A minibinder for a bacterial cysteine-rich CPCC domain-containing protein

We start with an 86-residue helical minibinder, lying against a bacterial cysteine-rich CPCC domain-containing protein.

The target: MTLYTCPCCGYRTLEQPPPGTYAICVLCDWEDDAVQYEDVDYAGGANTLSLRTAQRNFQHRELGCAQQHLYKKDKAWRPLPALRHDGHFSDC

The starting design: QFYAEFMRSVSVSEQRELYDAVKEVLPVEEARKSTKSYIYSGEEEAKERGLSLEESAKKAVRYIIESYKNGKVVTEKDIKEFFEKQ

This is the structural model for those sequences.
């Protein structure tokens, strides 16, 4: 079975390719909402937190999560870039 | 998974419009719960009336968006009554 990369945690956990599947990642509980994928700072879609915030929270939790060894991390995945200059989003 | 099928039946732009419209009237957490409740009610009504999910989702989402733009809070009863008129 082919597993696809979760946009939130970067592990290959999804059975269908995002975005917009509304599948829930077994590692980070991110629900694949197309609106929040398109606007990474949009809060209050299928997930209460925005994608950017949810990524950050998982990275802090990841330090203790043993279940991560059951899944492959996508080497091409990178977290969303931090805001630059007075908190404005960078297009890089 | 009905939630996914319903949401994929409308455009991403309409999905965002729905979220935005409801959140302009209701507190954020209540808006999130209400939006999911509307989706489940719409499926039930579409199934009871033999309507396709795609047609039902597009009509219901537009109805909800326009109601909230006019300041009307939509309830599950309102969804049921909407489908009764179809």
């Amino acid at each position: 079975m082919t597993l696809y990369t979760c946009p939130c945690c970067g592990y290959r956990t999804l059975e269908q390719p995002p975005p917009g599947t509304y599948a829930i990642c077994v590692l980070c509980d991110w629900e694949d909402d197309a609106v929040q994928y398109e606007d990474v700072d949009y809060a209050g879609g299928a997930n209460t937190l925005s994608l950017r915030t949810a990524q950050r929270n998982f990275q802090h939790r990841e330090l203790g999560c043993a279940q991560q060894h059951l899944y492959k991390k996508d080497k091409a995945w990178r977290p969303l870039p931090a805001l630059r200059h007075d908190g404005h989003f960078s297009d890089c | 998974q009905f939630y996914a099928e319903f949401m994929r039946s409308v455009s991403v732009s309409e999905q965002r419009e729905l979220y935005d419209a409801v959140k302009e009237v209701l507190p954020v957490e209540e808006a999130r719960k209400s939006t999911k409740s509307y989706i489940y009610s719409g499926e039930e009504e579409a199934k009871e009336r033999g309507l396709s999910l795609e047609e039902s989702a597009k009509k219901a989402v537009r109805y909800i968006i326009e109601s909230y733009k006019n300041g009307k809070v939509v309830t599950e009863k309102d969804i049921k009554e909407f489908f009764e008129k179809q």

The binder's first helix gathers Tyr3, Ala4 and Met7 around the target's Tyr22. Its second runs past the target's Ala34 and Val35 to the loop bearing Tyr42, and its third reaches the target's Glu31 and Thr48. Every structure and binding effect here is a computed prediction, and none is measured. Each step mutates the best design so far and is compared with it.

We begin with Tyr19→Asn, which is predicted to give a worse binder. In the second helix, Tyr19 hydrogen-bonds to the target's Asp33 and lies against Asp33, Val35, Tyr42 and Gly45. Asparagine touches only Tyr42, and the binder's Lys23 loses its bond to that residue. The shorter side chain apparently cannot span the patch.

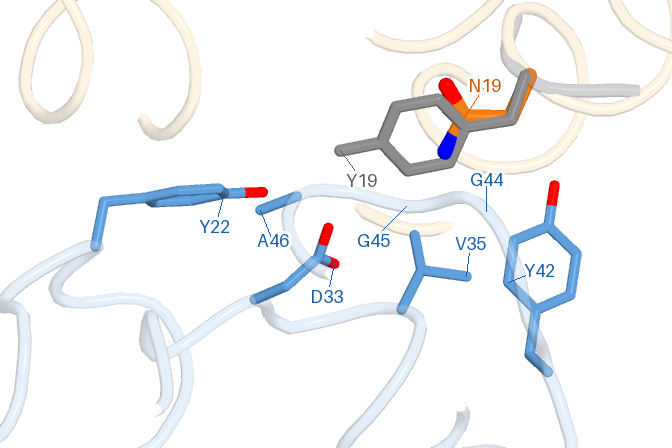
Tyr19→Asn near the target's Asp33, Val35 and Tyr42, with the old side chain gray, the new one orange and target residues blue. Throughout, dashed lines are the polar contacts of just the one model drawn; some don't hold up in repeat predictions, and the text doesn't count them.

Per the model, Arg16→Tyr, Arg32→Gln and Lys36→Tyr together lower affinity sharply. The variant has no reliable placement on the target. Arg16 and Lys36 had formed salt bridges with the target's Asp39 and Glu31, and Arg32 a hydrogen bond with its Thr48. Shedding positive charge beside an acidic surface may hurt, but we cannot single out one mutation.

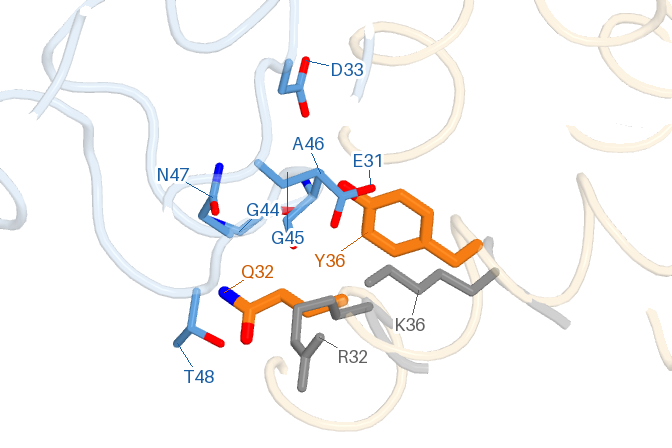
Arg32→Gln and Lys36→Tyr, laid onto the earlier pose, near the target's Glu31 and Thr48.

Arg8→His, Arg16→Asn and Asp20→Trp make for a worse predicted binder. It also sits differently. His8 loses arginine's bond to the target's Thr21 backbone, Asn16 trades the Asp39 salt bridge for a hydrogen bond to Asp33, and Trp20 leans on Val35 where aspartate had bonded to Tyr42. The new contacts seem not to repay the old.

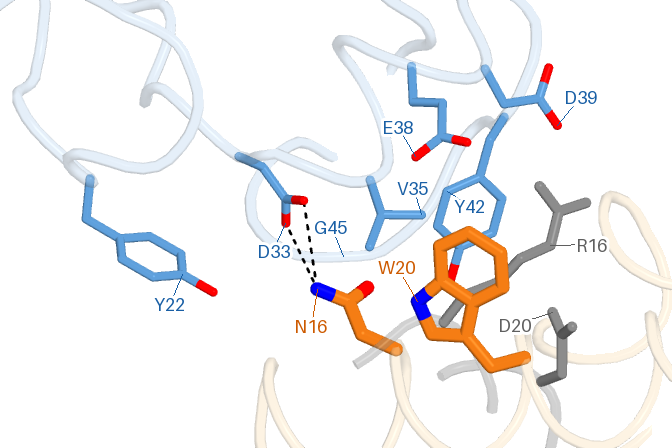
Arg16→Asn and Asp20→Trp near the target's Asp33, Val35, Asp39 and Tyr42.

In the Tyr19→Ser variant, the modelled interaction is weakened. Like asparagine, serine keeps only the contact with the target's Tyr42, and the binder's Lys23 again lets go of that residue. The binder's Arg32 swaps the target's Thr48 for Glu31 and the Ala46 backbone, but this appears not to make up for the missing ring.

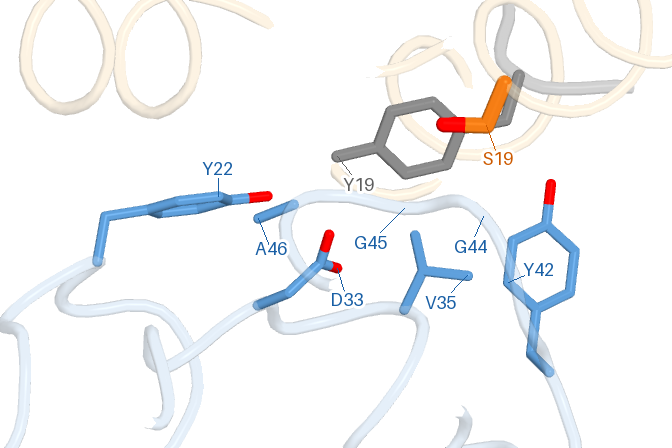
Tyr19→Ser near the target's Asp33, Val35, Tyr42 and Gly45.

Now consider Lys23→Val, probably far looser than the best design so far. Lysine, further along the second helix, had hydrogen-bonded to the target's Tyr42 and Ala43 backbone. Valine's side chain can do neither, which may be why no dependable pose emerges.

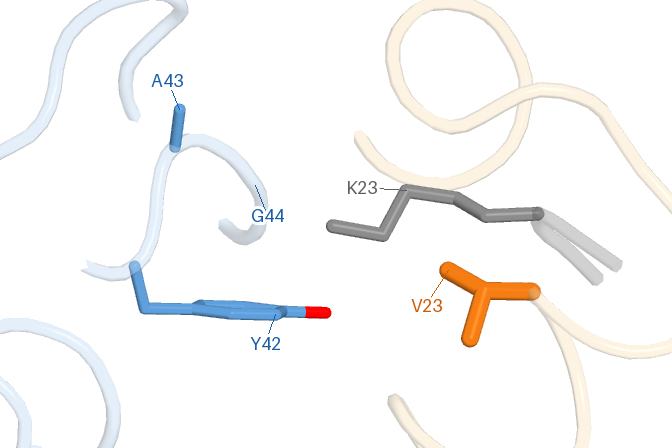
Lys23→Val beside the target's Tyr42, Ala43 and Gly44.

Next come Met7→Tyr, Arg8→Lys and Ala60→Phe, probably a much worse binder. The model cannot settle on a complex. Met7 had rested on the target's Tyr22 and Arg8 had bonded to its Thr21 backbone, while Ala60, in the fourth helix, had no lasting target contact. A bulky ring there might disturb the binder's own packing, though the three effects are inseparable.

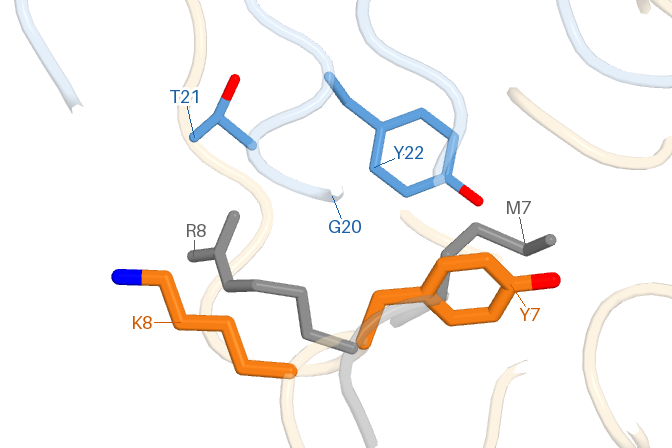
Met7→Tyr and Arg8→Lys near the target's Thr21 and Tyr22.

According to the model, Val12→Arg, Gln15→Met and Lys23→Thr greatly lower affinity. The docking becomes uncertain. These mutations put a long, charged side chain where valine met the target's Ala34 and Val35, remove glutamine's hydrogen bond to its Tyr22, and shorten the residue reaching its Tyr42. Any of them could contribute.

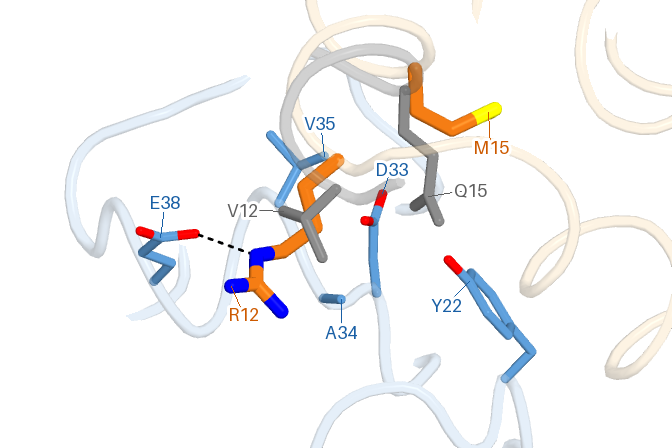
Val12→Arg and Gln15→Met near the target's Tyr22, Ala34 and Val35.

Val12→Tyr alone makes for a far worse predicted binder. No convincing pose remains. Valine fits against Ala34 and Val35 on a target helix, and where two helices come this close, an aromatic ring plausibly has no room.

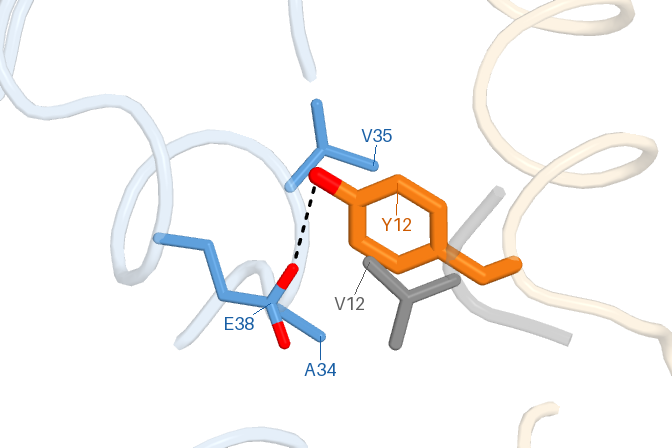
Val12→Tyr facing the target's Ala34, Val35 and Glu38.

With Val12→Trp, the computed interaction is greatly weakened. Again the binder finds no secure placement. Tryptophan is hydrophobic but much larger than valine, suggesting that size matters against the target's Ala34 and Val35.

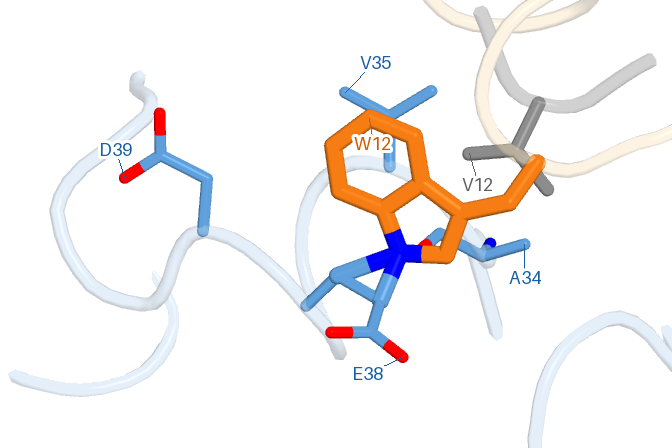
Val12→Trp facing the target's Ala34, Val35, Glu38 and Asp39.

Turn to Lys23→Asn, probably tighter than the best design so far. Asparagine keeps the hydrogen bond to the target's Tyr42 and moves the backbone bond from Ala43 to Gly44, while the binder's Val28 gains contact with the target's Thr48. A compact amide seems to suit this loop, offering the polar groups that valine lacks. We carry Asn23 forward.

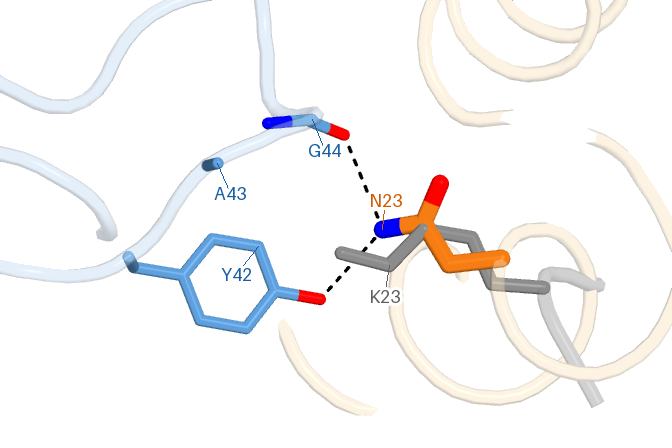
Lys23→Asn beside the target's Tyr42, Ala43 and Gly44.

Then we have Gln15→Asn, Asn23→Tyr and Glu29→Tyr, probably a much worse binder. There is no trustworthy pose to inspect. All three original residues made hydrogen bonds, to the target's Tyr22, to Tyr42 and Gly44, and to Thr48 respectively. A ring at 23 may crowd the loop, but that mutation is not tested alone.

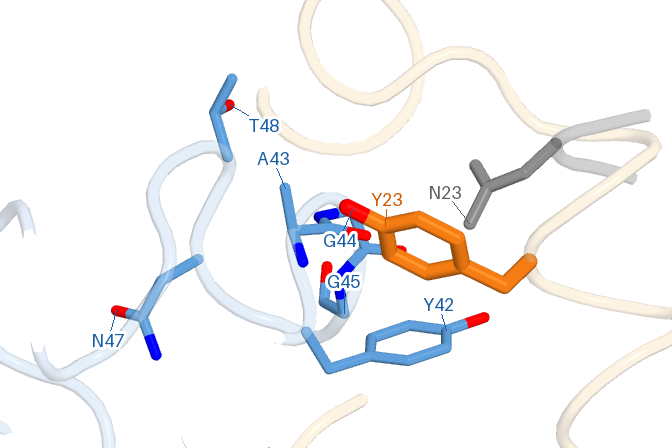
Asn23→Tyr, laid onto the earlier pose, near the target's Tyr42, Gly44 and Gly45.

Per the model, Ala31→Ser, Arg32→Gly and Ile39→Met, all in the third helix, boost affinity greatly. Ser31 gains a hydrogen bond to the target's Gly44 backbone. Gly32 gives up arginine's contacts with Ala46, Asn47 and Thr48 and just grazes Gly45, while Met39, like the isoleucine, has no stable target contact.

Elsewhere, the binder's Tyr3 bonds to the target's Glu31, Tyr19 bonds to the Ala46 backbone and Asn23 settles against Gly44, as the binder's Val28 and Glu29 release Thr48. Removing arginine's bulk may let the binder nestle closer to the glycine-rich loop, but the credit belongs to the set. All three are carried forward.

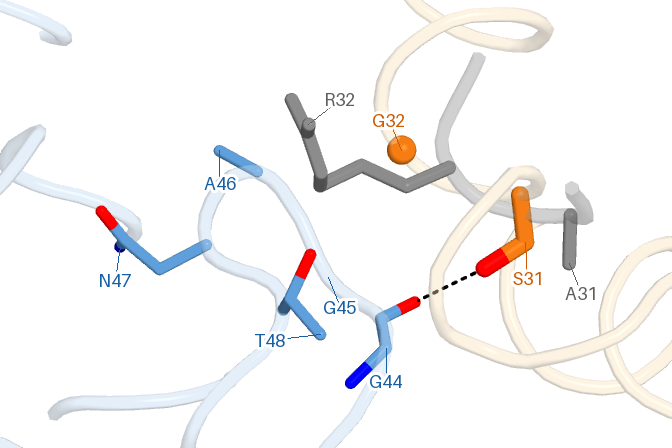
Ala31→Ser and Arg32→Gly along the target's loop from Gly44 to Thr48.

Met7→Tyr, Arg8→Thr and Val28→Asn leave predicted binding about unchanged. Tyr7 and Thr8 still lie against the target's Tyr22, though the bond to its Thr21 goes. Asn28, in a binder loop, touches the target's Ala43 as well as Gly44. The binder's Glu29 returns to Thr48 and its Ser31 loses the Gly44 bond. Gains and losses may cancel, and we keep none of these mutations.

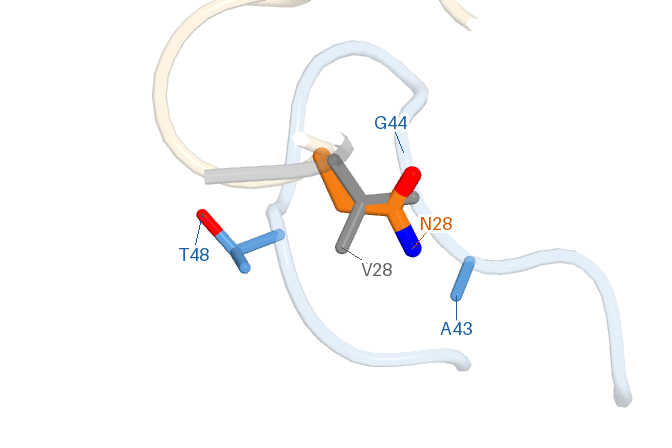
Val28→Asn near the target's Ala43, Gly44 and Thr48.

In the Asp20→Thr variant, the modelled interaction is much weaker. Threonine keeps both of aspartate's hydrogen bonds to the target's Tyr42, so the local contacts do not explain this. The binder's Asn23 does lose its bond to Tyr42, and Tyr3 its bond to the target's Glu31, hinting at a wider shift.

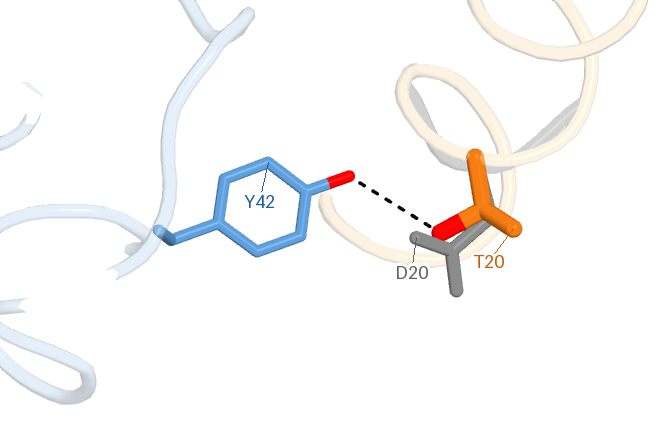
Asp20→Thr beside the target's Tyr42.

Take Gly32→His, probably looser than the best design so far. Histidine gains a hydrogen bond to the target's Ala46 backbone, yet the binder's Asn23 and Val28 stop packing against Gly44, and Ser31 loses its bond there. The side chain seems to prop the binder away from the loop, so an added hydrogen bond need not help.

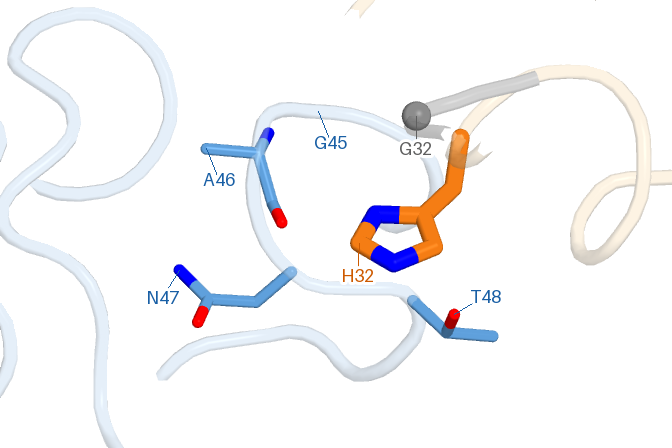
Gly32→His near the target's Gly45, Ala46, Asn47 and Thr48.

Here is Gln15→Val, probably a neutral change. Glutamine's hydrogen bond to the target's Tyr22 gives way to hydrophobic contact with its Val35, and the binder's Tyr19 loses the Ala46 bond. Position 15 appears able to use either neighbor, and glutamine stays.

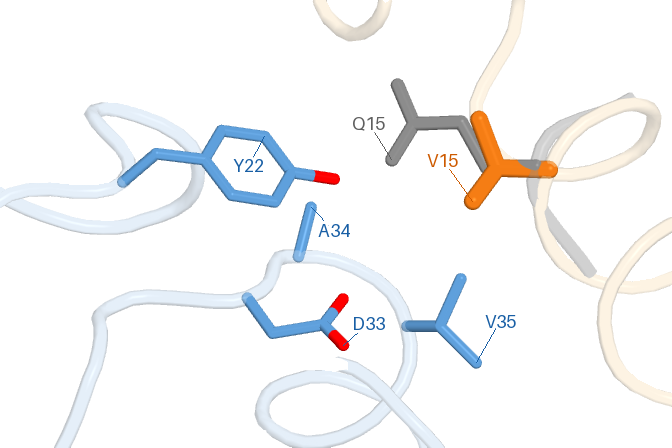
Gln15→Val near the target's Tyr22 and Val35.

By the model's account, Gln15→Met, Asn23→Lys and Thr35→Ile probably do little to affinity. Met15 only brushes the target's Tyr22 and Val35. Lys23 bonds to Tyr42 and the Ala43 backbone while touching Gly44, and the binder's position 35 still makes no sustained target contact. Binder residues Tyr3, Tyr19 and Val28 lose contacts with Tyr22, Ala46 and Gly44, respectively. Lysine seems workable in this setting, but the set is not kept.

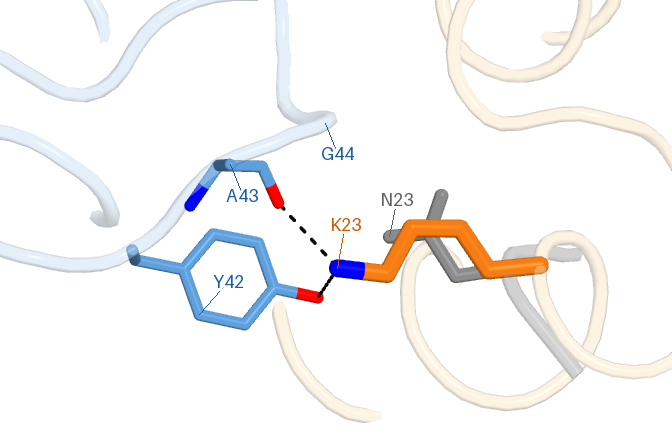
Asn23→Lys beside the target's Tyr42, Ala43 and Gly44.

The best design overall therefore carries Lys23→Asn, Ala31→Ser, Arg32→Gly and Ile39→Met. It is predicted to bind far better than the start, with a confidently modelled interface.

The final design: QFYAEFMRSVSVSEQRELYDAVNEVLPVEESGKSTKSYMYSGEEEAKERGLSLEESAKKAVRYIIESYKNGKVVTEKDIKEFFEKQ

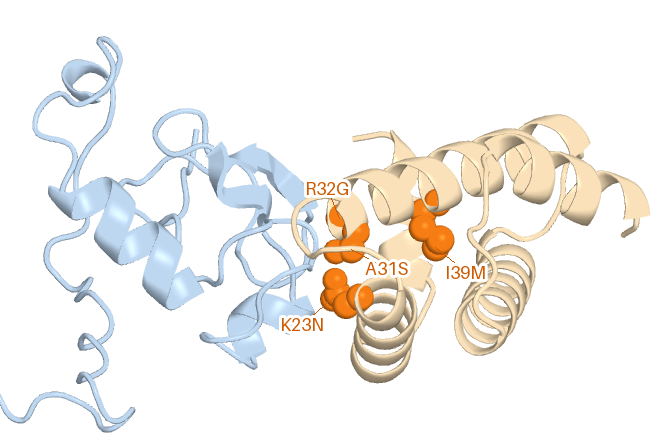
The whole final complex, with the target pale blue, the binder pale orange and side chains that differ from the start as orange spheres.

So what does this target want? The predictions favor an interface carried by the binder's second helix: a small hydrophobic residue at 12 against the target's Ala34 and Val35, tyrosine at 19 spanning Asp33 to Gly45, and aspartate at 20 with a hydrogen-bonding residue at 23, preferably asparagine, holding Tyr42. Along the target's glycine-rich loop, they favor close approach, with serine at 31 and glycine at 32, gained together with methionine at 39.

The binder's Arg16 and Lys36 pair with the target's Asp39 and Glu31 and look worth keeping, though neither is tested alone. The first helix covers the target's Tyr22, and positions 7, 8, 15 and 28 tolerate some variation. What the predictions advise against is aromatic bulk at 12, a small polar residue at 19, threonine at 20, valine at 23, and a side chain as large as histidine at 32.